Side-chain changes in a minibinder against a bacterial MmcQ/YjbR protein

The target, an MmcQ/YjbR family DNA-binding protein: MIYQGKIFNNRKIVISRLLAYGFVKKAEQYIYSINLMENSFNLNVIIKETNEIEIKIIDIETNDEYTPVYVQSINGGFVGKIRKEYEAILSDIVEKCTIKDIFKSDYAKKIIKYIAEKYKDEPEYLWDKTPNNAVFREKSTEKWYAALLEVEKSKIGINEEGKIEIIDLKAAPDKIFSLVDNVNYLPGYHMNKKHWFTIKLDGSISIKTIYTLIDESFNIIKKK

The starting minibinder: MKKMTFEEYEAKAEELYKEDPKKGILFLQDNGLPTPVNFEKNDPEDLFEAKMDEFQLTYELLN

Here is the predicted structure of the unmutated complex.
């Protein structure tokens, strides 16, 4: 049965962690097998490289799939115990084998990948009340060099409804003074506008240019 | 305190910090915001300024 629950929502599966957890790769799939209910049932968790998650619960005695457990309206008795056990396993897999994948824009995803590959830094989601906001921290200084934010378009001067993803980056004050044009390079959103500037992640500035600006921000923080 | 702009809040923190760095730090930490920024008594001025920028993001996101 294709898993329909929401616990994998806004999460990215980390393949190396699946293997460390005990998944075995078979063709285009990763399979984890564990027994439930004192070895009465076998749970198979199947993760496809497309991030589709399938579960199979097999009655060990009959070797038949035990399908009543897939009906979410059944919450009590024997079926409820089986569901509680397999859902606990899925939650543990989420905790240990996935990372948050909250940002929707192609550019934000590319930036996260670029920073992970070049600097080995991951986004930190520091605010539970505003979960769609993250920072990147340089390890030796512990200073932030980038913030990925989700903001209302009206808050940055776009006369439209809805949200947009942005990045805040550092630059030297004289570069910020010459760079900020209030069109493509905005004053630092929620940041000291002498040290930070903002770019919309809508494709108006090339991703290659954004990578260069990230590198410059990192180097400012690294030297301090 | 809920109606302070960040600029007013920063000015108050700076005033307290000049009087006693510990007072400025406690004011920044004690305003009921769950802040990921950890101010320390002997932070050099440029580190303190960087931390204030980081705290500003927290303040604006939560207020």
């Amino acid at each position: 049965m294709i898993y329909q629950g929401k616990i994998f929502n806004n999460r990215k599966i980390v393949i190396s962690r699946l293997l460390a957890y005990g998944f075995v790769k078979k063709a285009e799939q990763y399979i984890y097998s564990i027994n439930l209910m004192e070895n009465s049932f076998n749970l198979n968790v199947i993760i496809k490289e497309t991030n589709e998650i399938e579960i199979k619960i097999i009655d060990i005695e009959t070797n038949d799939e035990y399908t009543p457990v897939y009906v979410q309206s059944i919450n009590g008795g024997f079926v409820g115990k089986i569901r509680k056990e397999y859902e606990a396993i899925l939650s543990d897999i989420v905790e240990k084998c996935t990372i948050k994948d909250i940002f929707k824009s192609d550019y934000a995803k590319k930036i996260i990948k670029y920073i992970a590959e070049k600097y080995k830094d991951e986004p930190e989601y520091l605010w539970d009340k505003t979960p769609n906001n993250a920072v990147f921290r340089e390890k030796s200084t512990e200073k932030w060099y980038a913030a990925l934010l989700e903001v209302e378009k009206s808050k940055i001067g776009i006369n439209e409804e809805g949200k947009i993803e942005i990045i805040d980056l550092k630059a030297a004050p004289d570069k910020i003074f010459s760079l900020v044009d209030n069109v493509n390079y905005l004053p630092g959103y929620h940041m000291n506008k002498k040290h930070w500037f903002t770019i919309k992640l809508d494709g108006s500035i090339s991703i290659k240019t954004i990578y260069t600006l990230i590198d410059e921000s990192f180097n400012i923080i690294k030297k301090k | 305190m809920k109606k302070m702009t960040f600029e007013e809040y920063e000015a108050k923190a700076e005033e307290l910090y000049k009087e006693d760095p510990k007072k400025g730090i406690l004011f920044l930490q004690d305003n009921g915001l769950p802040t990921p920024v950890n101010f320390e008594k002997n932070d050099p001025e440029d580190l303190f300024e960087a931390k204030m920028d980081e705290f500003q993001l927290t303040y604006e996101l939560l207020n």

The binder has 63 residues, so every residue numbered above 100 here belongs to the target. The site combines strands and loops. The binder's third helix lays L57 among W127, W144, L149, H190 and M191, while T58, L61 and L62 also meet W127 and E60 rests against H190. On the same helix, D53 hydrogen-bonds to N192, H195 and W196, and E54 to the backbone of W144. A preceding binder loop touches L126 and W144.

All structures and effects on binding are a prediction model's presumably reasonable guesses, not measurements. Each mutant is built on the best design so far, the incumbent, and compared with it.

N38K, in the binder's loop, is predicted to boost binding. Neither asparagine nor lysine holds a consistent contact with the target here, so the contacts do not explain the gain. This mutant becomes the incumbent.

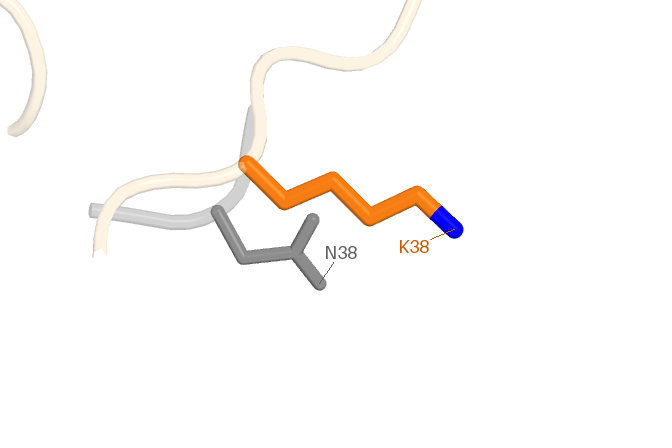
N38K, with no target residue near enough to draw; close-ups show the old side chain in gray, the new in orange and target residues in blue. In every panel, a dashed line is a polar contact in that particular model; a bond that most other predictions lack is treated as absent in the text.

L62I, near the end of the third helix, ranks lower. Isoleucine still meets W127, and binder V37 gains contact with W144. Branching next to the backbone may suit the helix or the tryptophan ring less well, and leucine stays.

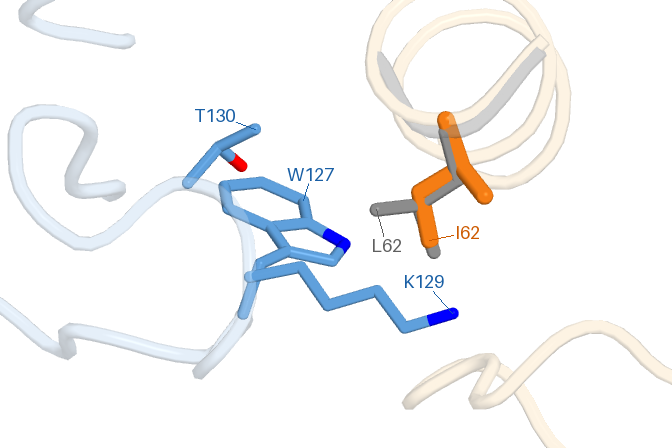
L62I with target W127, K129 and T130.

E60Y is disfavored by the calculation. Tyrosine lies against H190 as glutamate did, but binder L61 loses that histidine, while P36 and V37 gain contacts with the tryptophans. An aromatic ring apparently does not make up for the lost carboxylate.

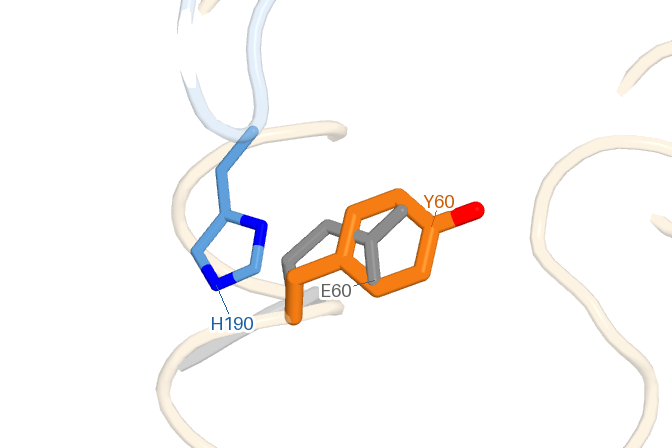
E60Y with target H190.

L57A is predicted to bind more weakly. Alanine still touches W127 and W144 but no longer lies against L149, H190 or M191, and binder D53 loses its hydrogen bonds to N192 and H195. A methyl group probably underfills this largely hydrophobic pocket and lets the neighboring polar contacts shift.

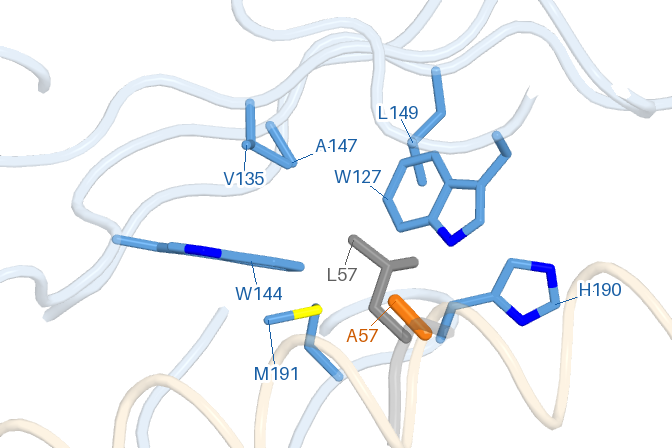
L57A with target W127, V135, W144, A147, L149, H190 and M191.

E60H is inferior by the score. The changes mirror those with tyrosine: position 60 keeps H190 and L61 loses it. A smaller, more polar ring evidently does not replace glutamate either, and the incumbent still carries only N38K.

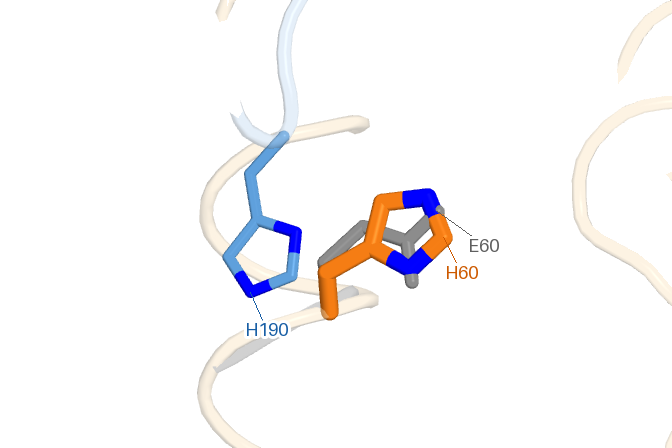
E60H with target H190.

E10K, in the first helix, is predicted to bind much more tightly. Neither residue has a lasting target contact, but binder P34 now nestles against L126, W127 and W144, while the T58 hydrogen bond to W127 and the L61 contact with H190 disappear. The charge reversal may act indirectly, by changing how the binder presents its loop and bringing proline against the aromatic rings. N38K/E10K becomes the incumbent, and in this model K38 also reaches S140 and E142.

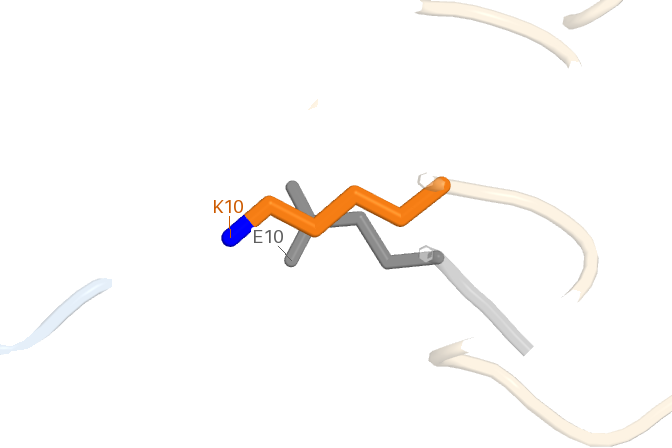
E10K, with no target residue near enough to draw.

K41S, in the loop, ranks about the same. Lysine only grazes S140 and K224, and serine makes no persistent contact. Binder N42 loses its hydrogen bonds to T141 and K143, while D46 gains salt bridges to K143 and K224. These changes may offset each other, and the mutation is not carried forward.

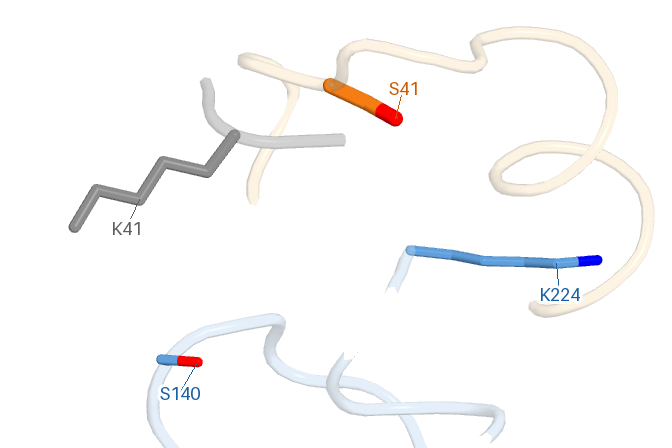
K41S with target S140 and K224.

L62Q is predicted to diminish binding sharply. Leucine lies against W127 and K129 in the incumbent, whereas glutamine only brushes W127, and P34 leaves its hydrophobic patch. Together with the isoleucine result, this suggests that both the nonpolar surface and the shape of leucine matter.

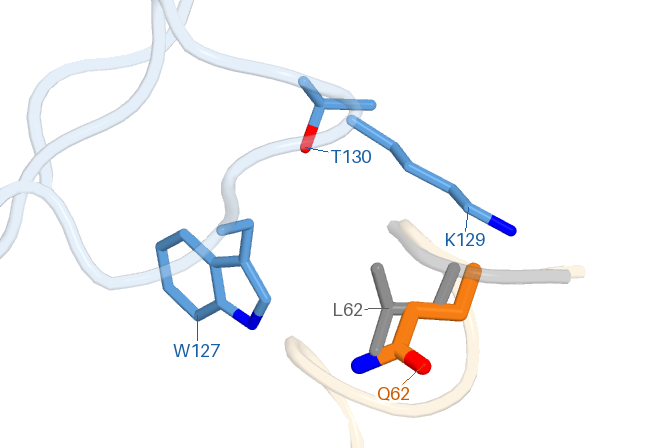
L62Q with target W127, K129 and T130.

T58I ranks far lower. Isoleucine keeps W127 and adds W144, but P34 loses both tryptophans and L126. The larger side chain may compete with the proline for the same surface, although P34 is also dislodged by mutations elsewhere, so crowding is only one possible explanation.

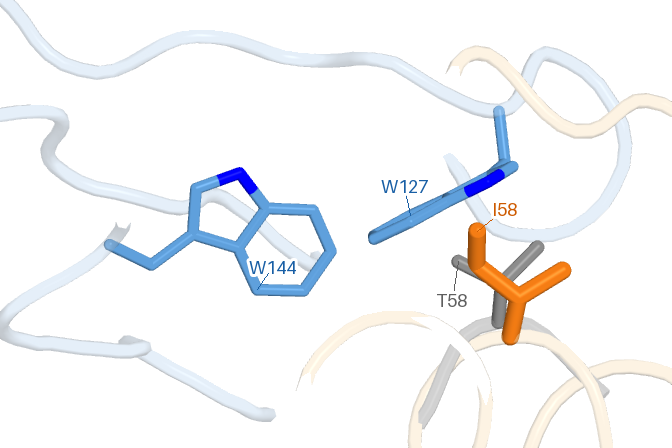
T58I with target W127 and W144.

K51I, on the third helix, is disfavored by the calculation. Lysine donates a hydrogen bond to the backbone of E142, which the isoleucine side chain cannot do, and the new residue falls out of contact. In the loop, P34 and T35 both lose their hold on W144, though T35 gains a hydrogen bond to R137. The lysine plausibly helps secure this edge of the interface.

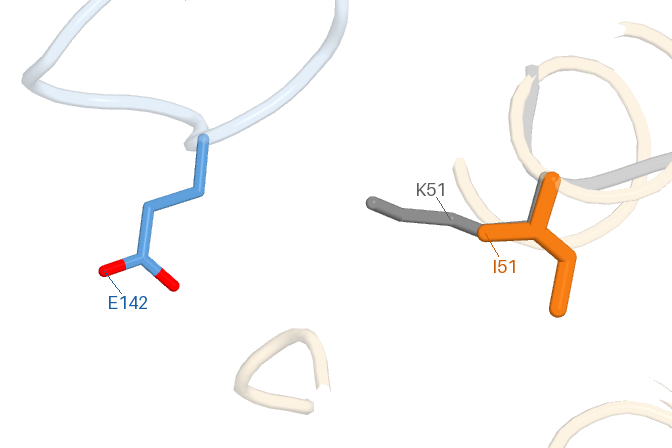
K51I with target E142.

E49N is predicted to bind much more weakly. Glutamate leans against H195 and hydrogen-bonds to it, while the shorter, neutral asparagine forms no stable contact. P34 also leaves its patch. Lost reach, lost charge or both could be responsible.

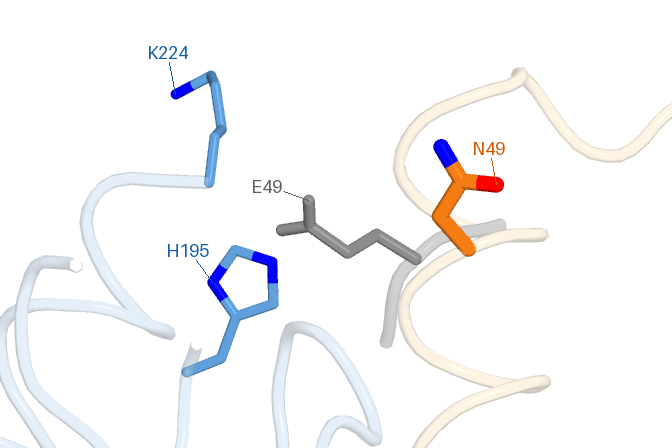
E49N with target H195 and K224.

K38F is inferior by the score. Phenylalanine stays against E142 but gives up the hydrogen bond to the S140 backbone, and the nearby T35 bond to W144 goes too. A flexible, positive hydrogen-bond donor seems to suit this polar spot better than a ring, so lysine is retained.

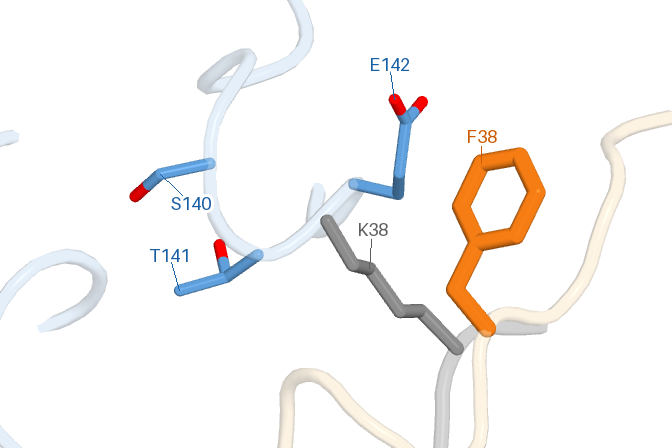
K38F with target S140, T141 and E142.

E60L is strongly disfavored by the calculation. Leucine maintains contact with H190, yet P34 loses L126 and both tryptophans, with P36 and V37 touching parts of that patch instead. As with the rings tried here, simply covering the histidine appears insufficient.

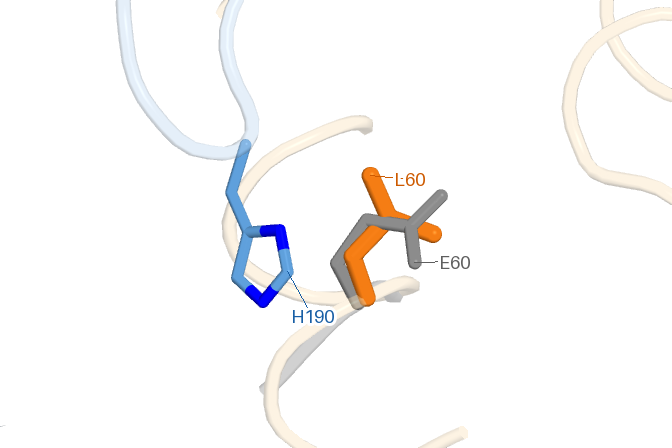
E60L with target H190.

D53N is predicted to diminish binding greatly. Aspartate hydrogen-bonds to N192, H195 and W196; asparagine lies against M191 and W196 but bonds only to the N192 backbone. Binder K51 also ends up near the like-charged R137. Since the two side chains are nearly the same size, the likely cause is the replacement of a charged acceptor oxygen with a donor group.

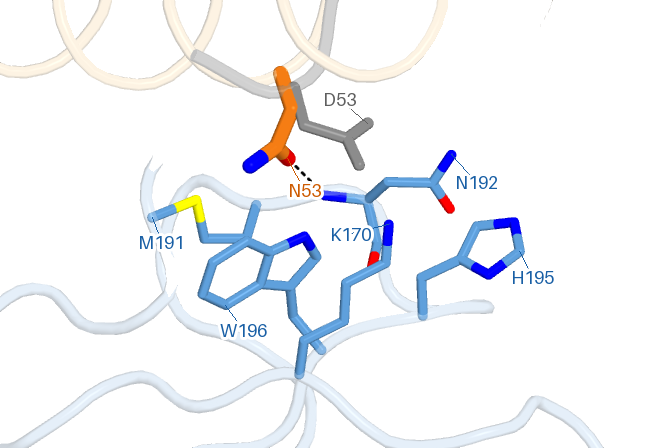
D53N with target K170, M191, N192, H195 and W196.

E54Q ranks far lower. Glutamine preserves both the contact with W144 and the hydrogen bond to its backbone, so the local contacts do not account for the drop. P34 does lose its patch, and the negative charge may help hold the arrangement together near target K143.

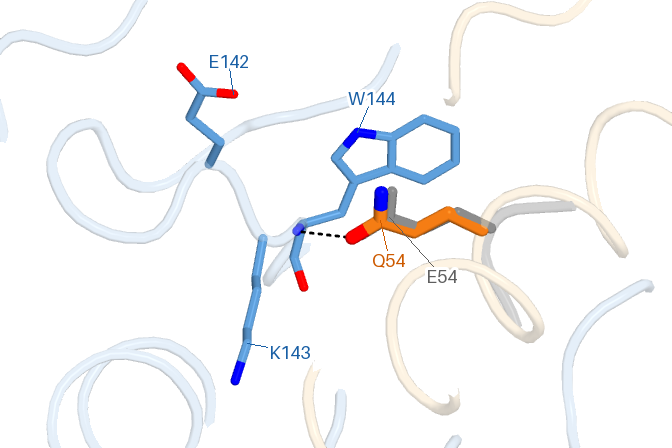
E54Q with target E142, K143 and W144.

E49D is far inferior by the score. Aspartate keeps the charge but, like asparagine, loses H195, and P34 is again displaced. Both replacements are a methylene shorter than glutamate, which suggests that reach matters here and charge alone is not enough.

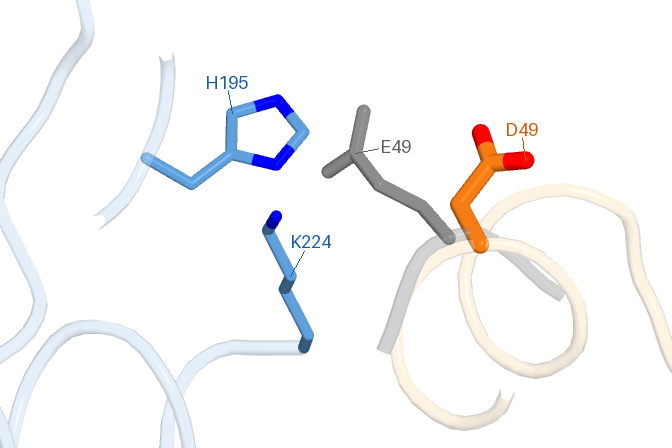
E49D with target H195 and K224.

E60Q is predicted to bind much more weakly. Glutamine has nearly the shape of glutamate and still touches H190, but P34 comes away from L126, W127 and W144. Every replacement tried at position 60 removes the negative charge and ranks lower, so that charge is the likeliest requirement, though no salt bridge is modelled.

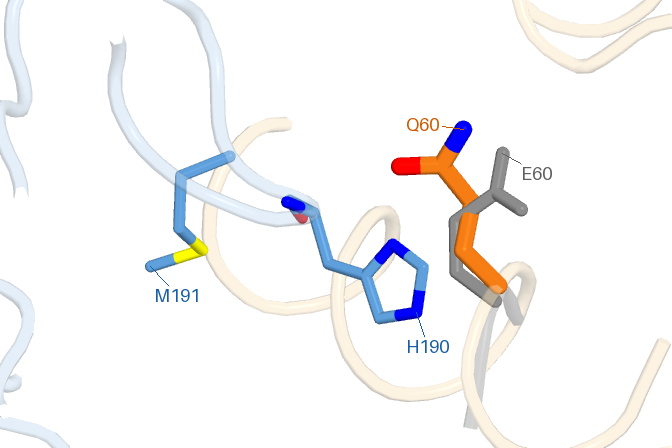
E60Q with target H190 and M191.

The best design overall is N38K/E10K, which ranks far above the start and has a confidently predicted interface: MKKMTFEEYKAKAEELYKEDPKKGILFLQDNGLPTPVKFEKNDPEDLFEAKMDEFQLTYELLN

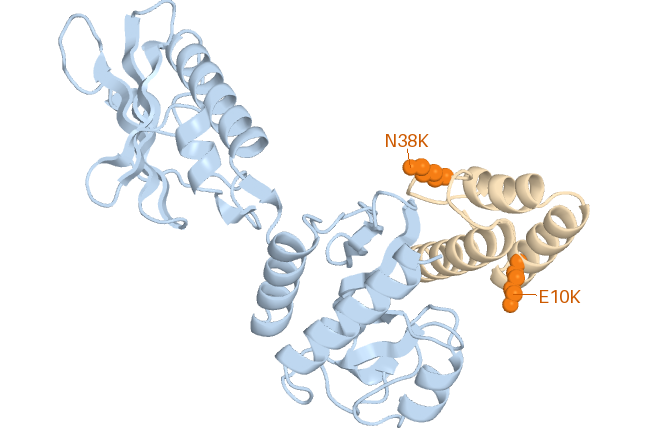
The final complex, with the target in pale blue, the binder in pale orange and the side chains that differ from the start as orange spheres.

For this target, the predictions favor nonpolar cover over W127 and W144, bordered by well-placed charged groups. At the center they favor leucine at 57 to fill the pocket, leucine at 62 against W127, and threonine over the bulkier isoleucine at 58. They also favor a loop that sets P34 against L126 and both tryptophans, an arrangement that appears with lysine at 10 and is partly or wholly lost in all the later mutants that fall sharply. Position 34 itself is untested, so its role is an inference.

Around that center, the calculation prefers aspartate at 53 for N192, H195 and W196, and glutamates at 49, 54 and 60 for H195, W144 and H190 respectively. It prefers lysines at 38 and 51, which bond to the backbone at S140 and E142, while position 41 tolerates serine. The changes it disfavors are neutralizing these acids, even with matching amides, shortening residue 49 or 57, trading leucine 62 for isoleucine or glutamine, and putting hydrophobic residues in place of the hydrogen-bonding lysines.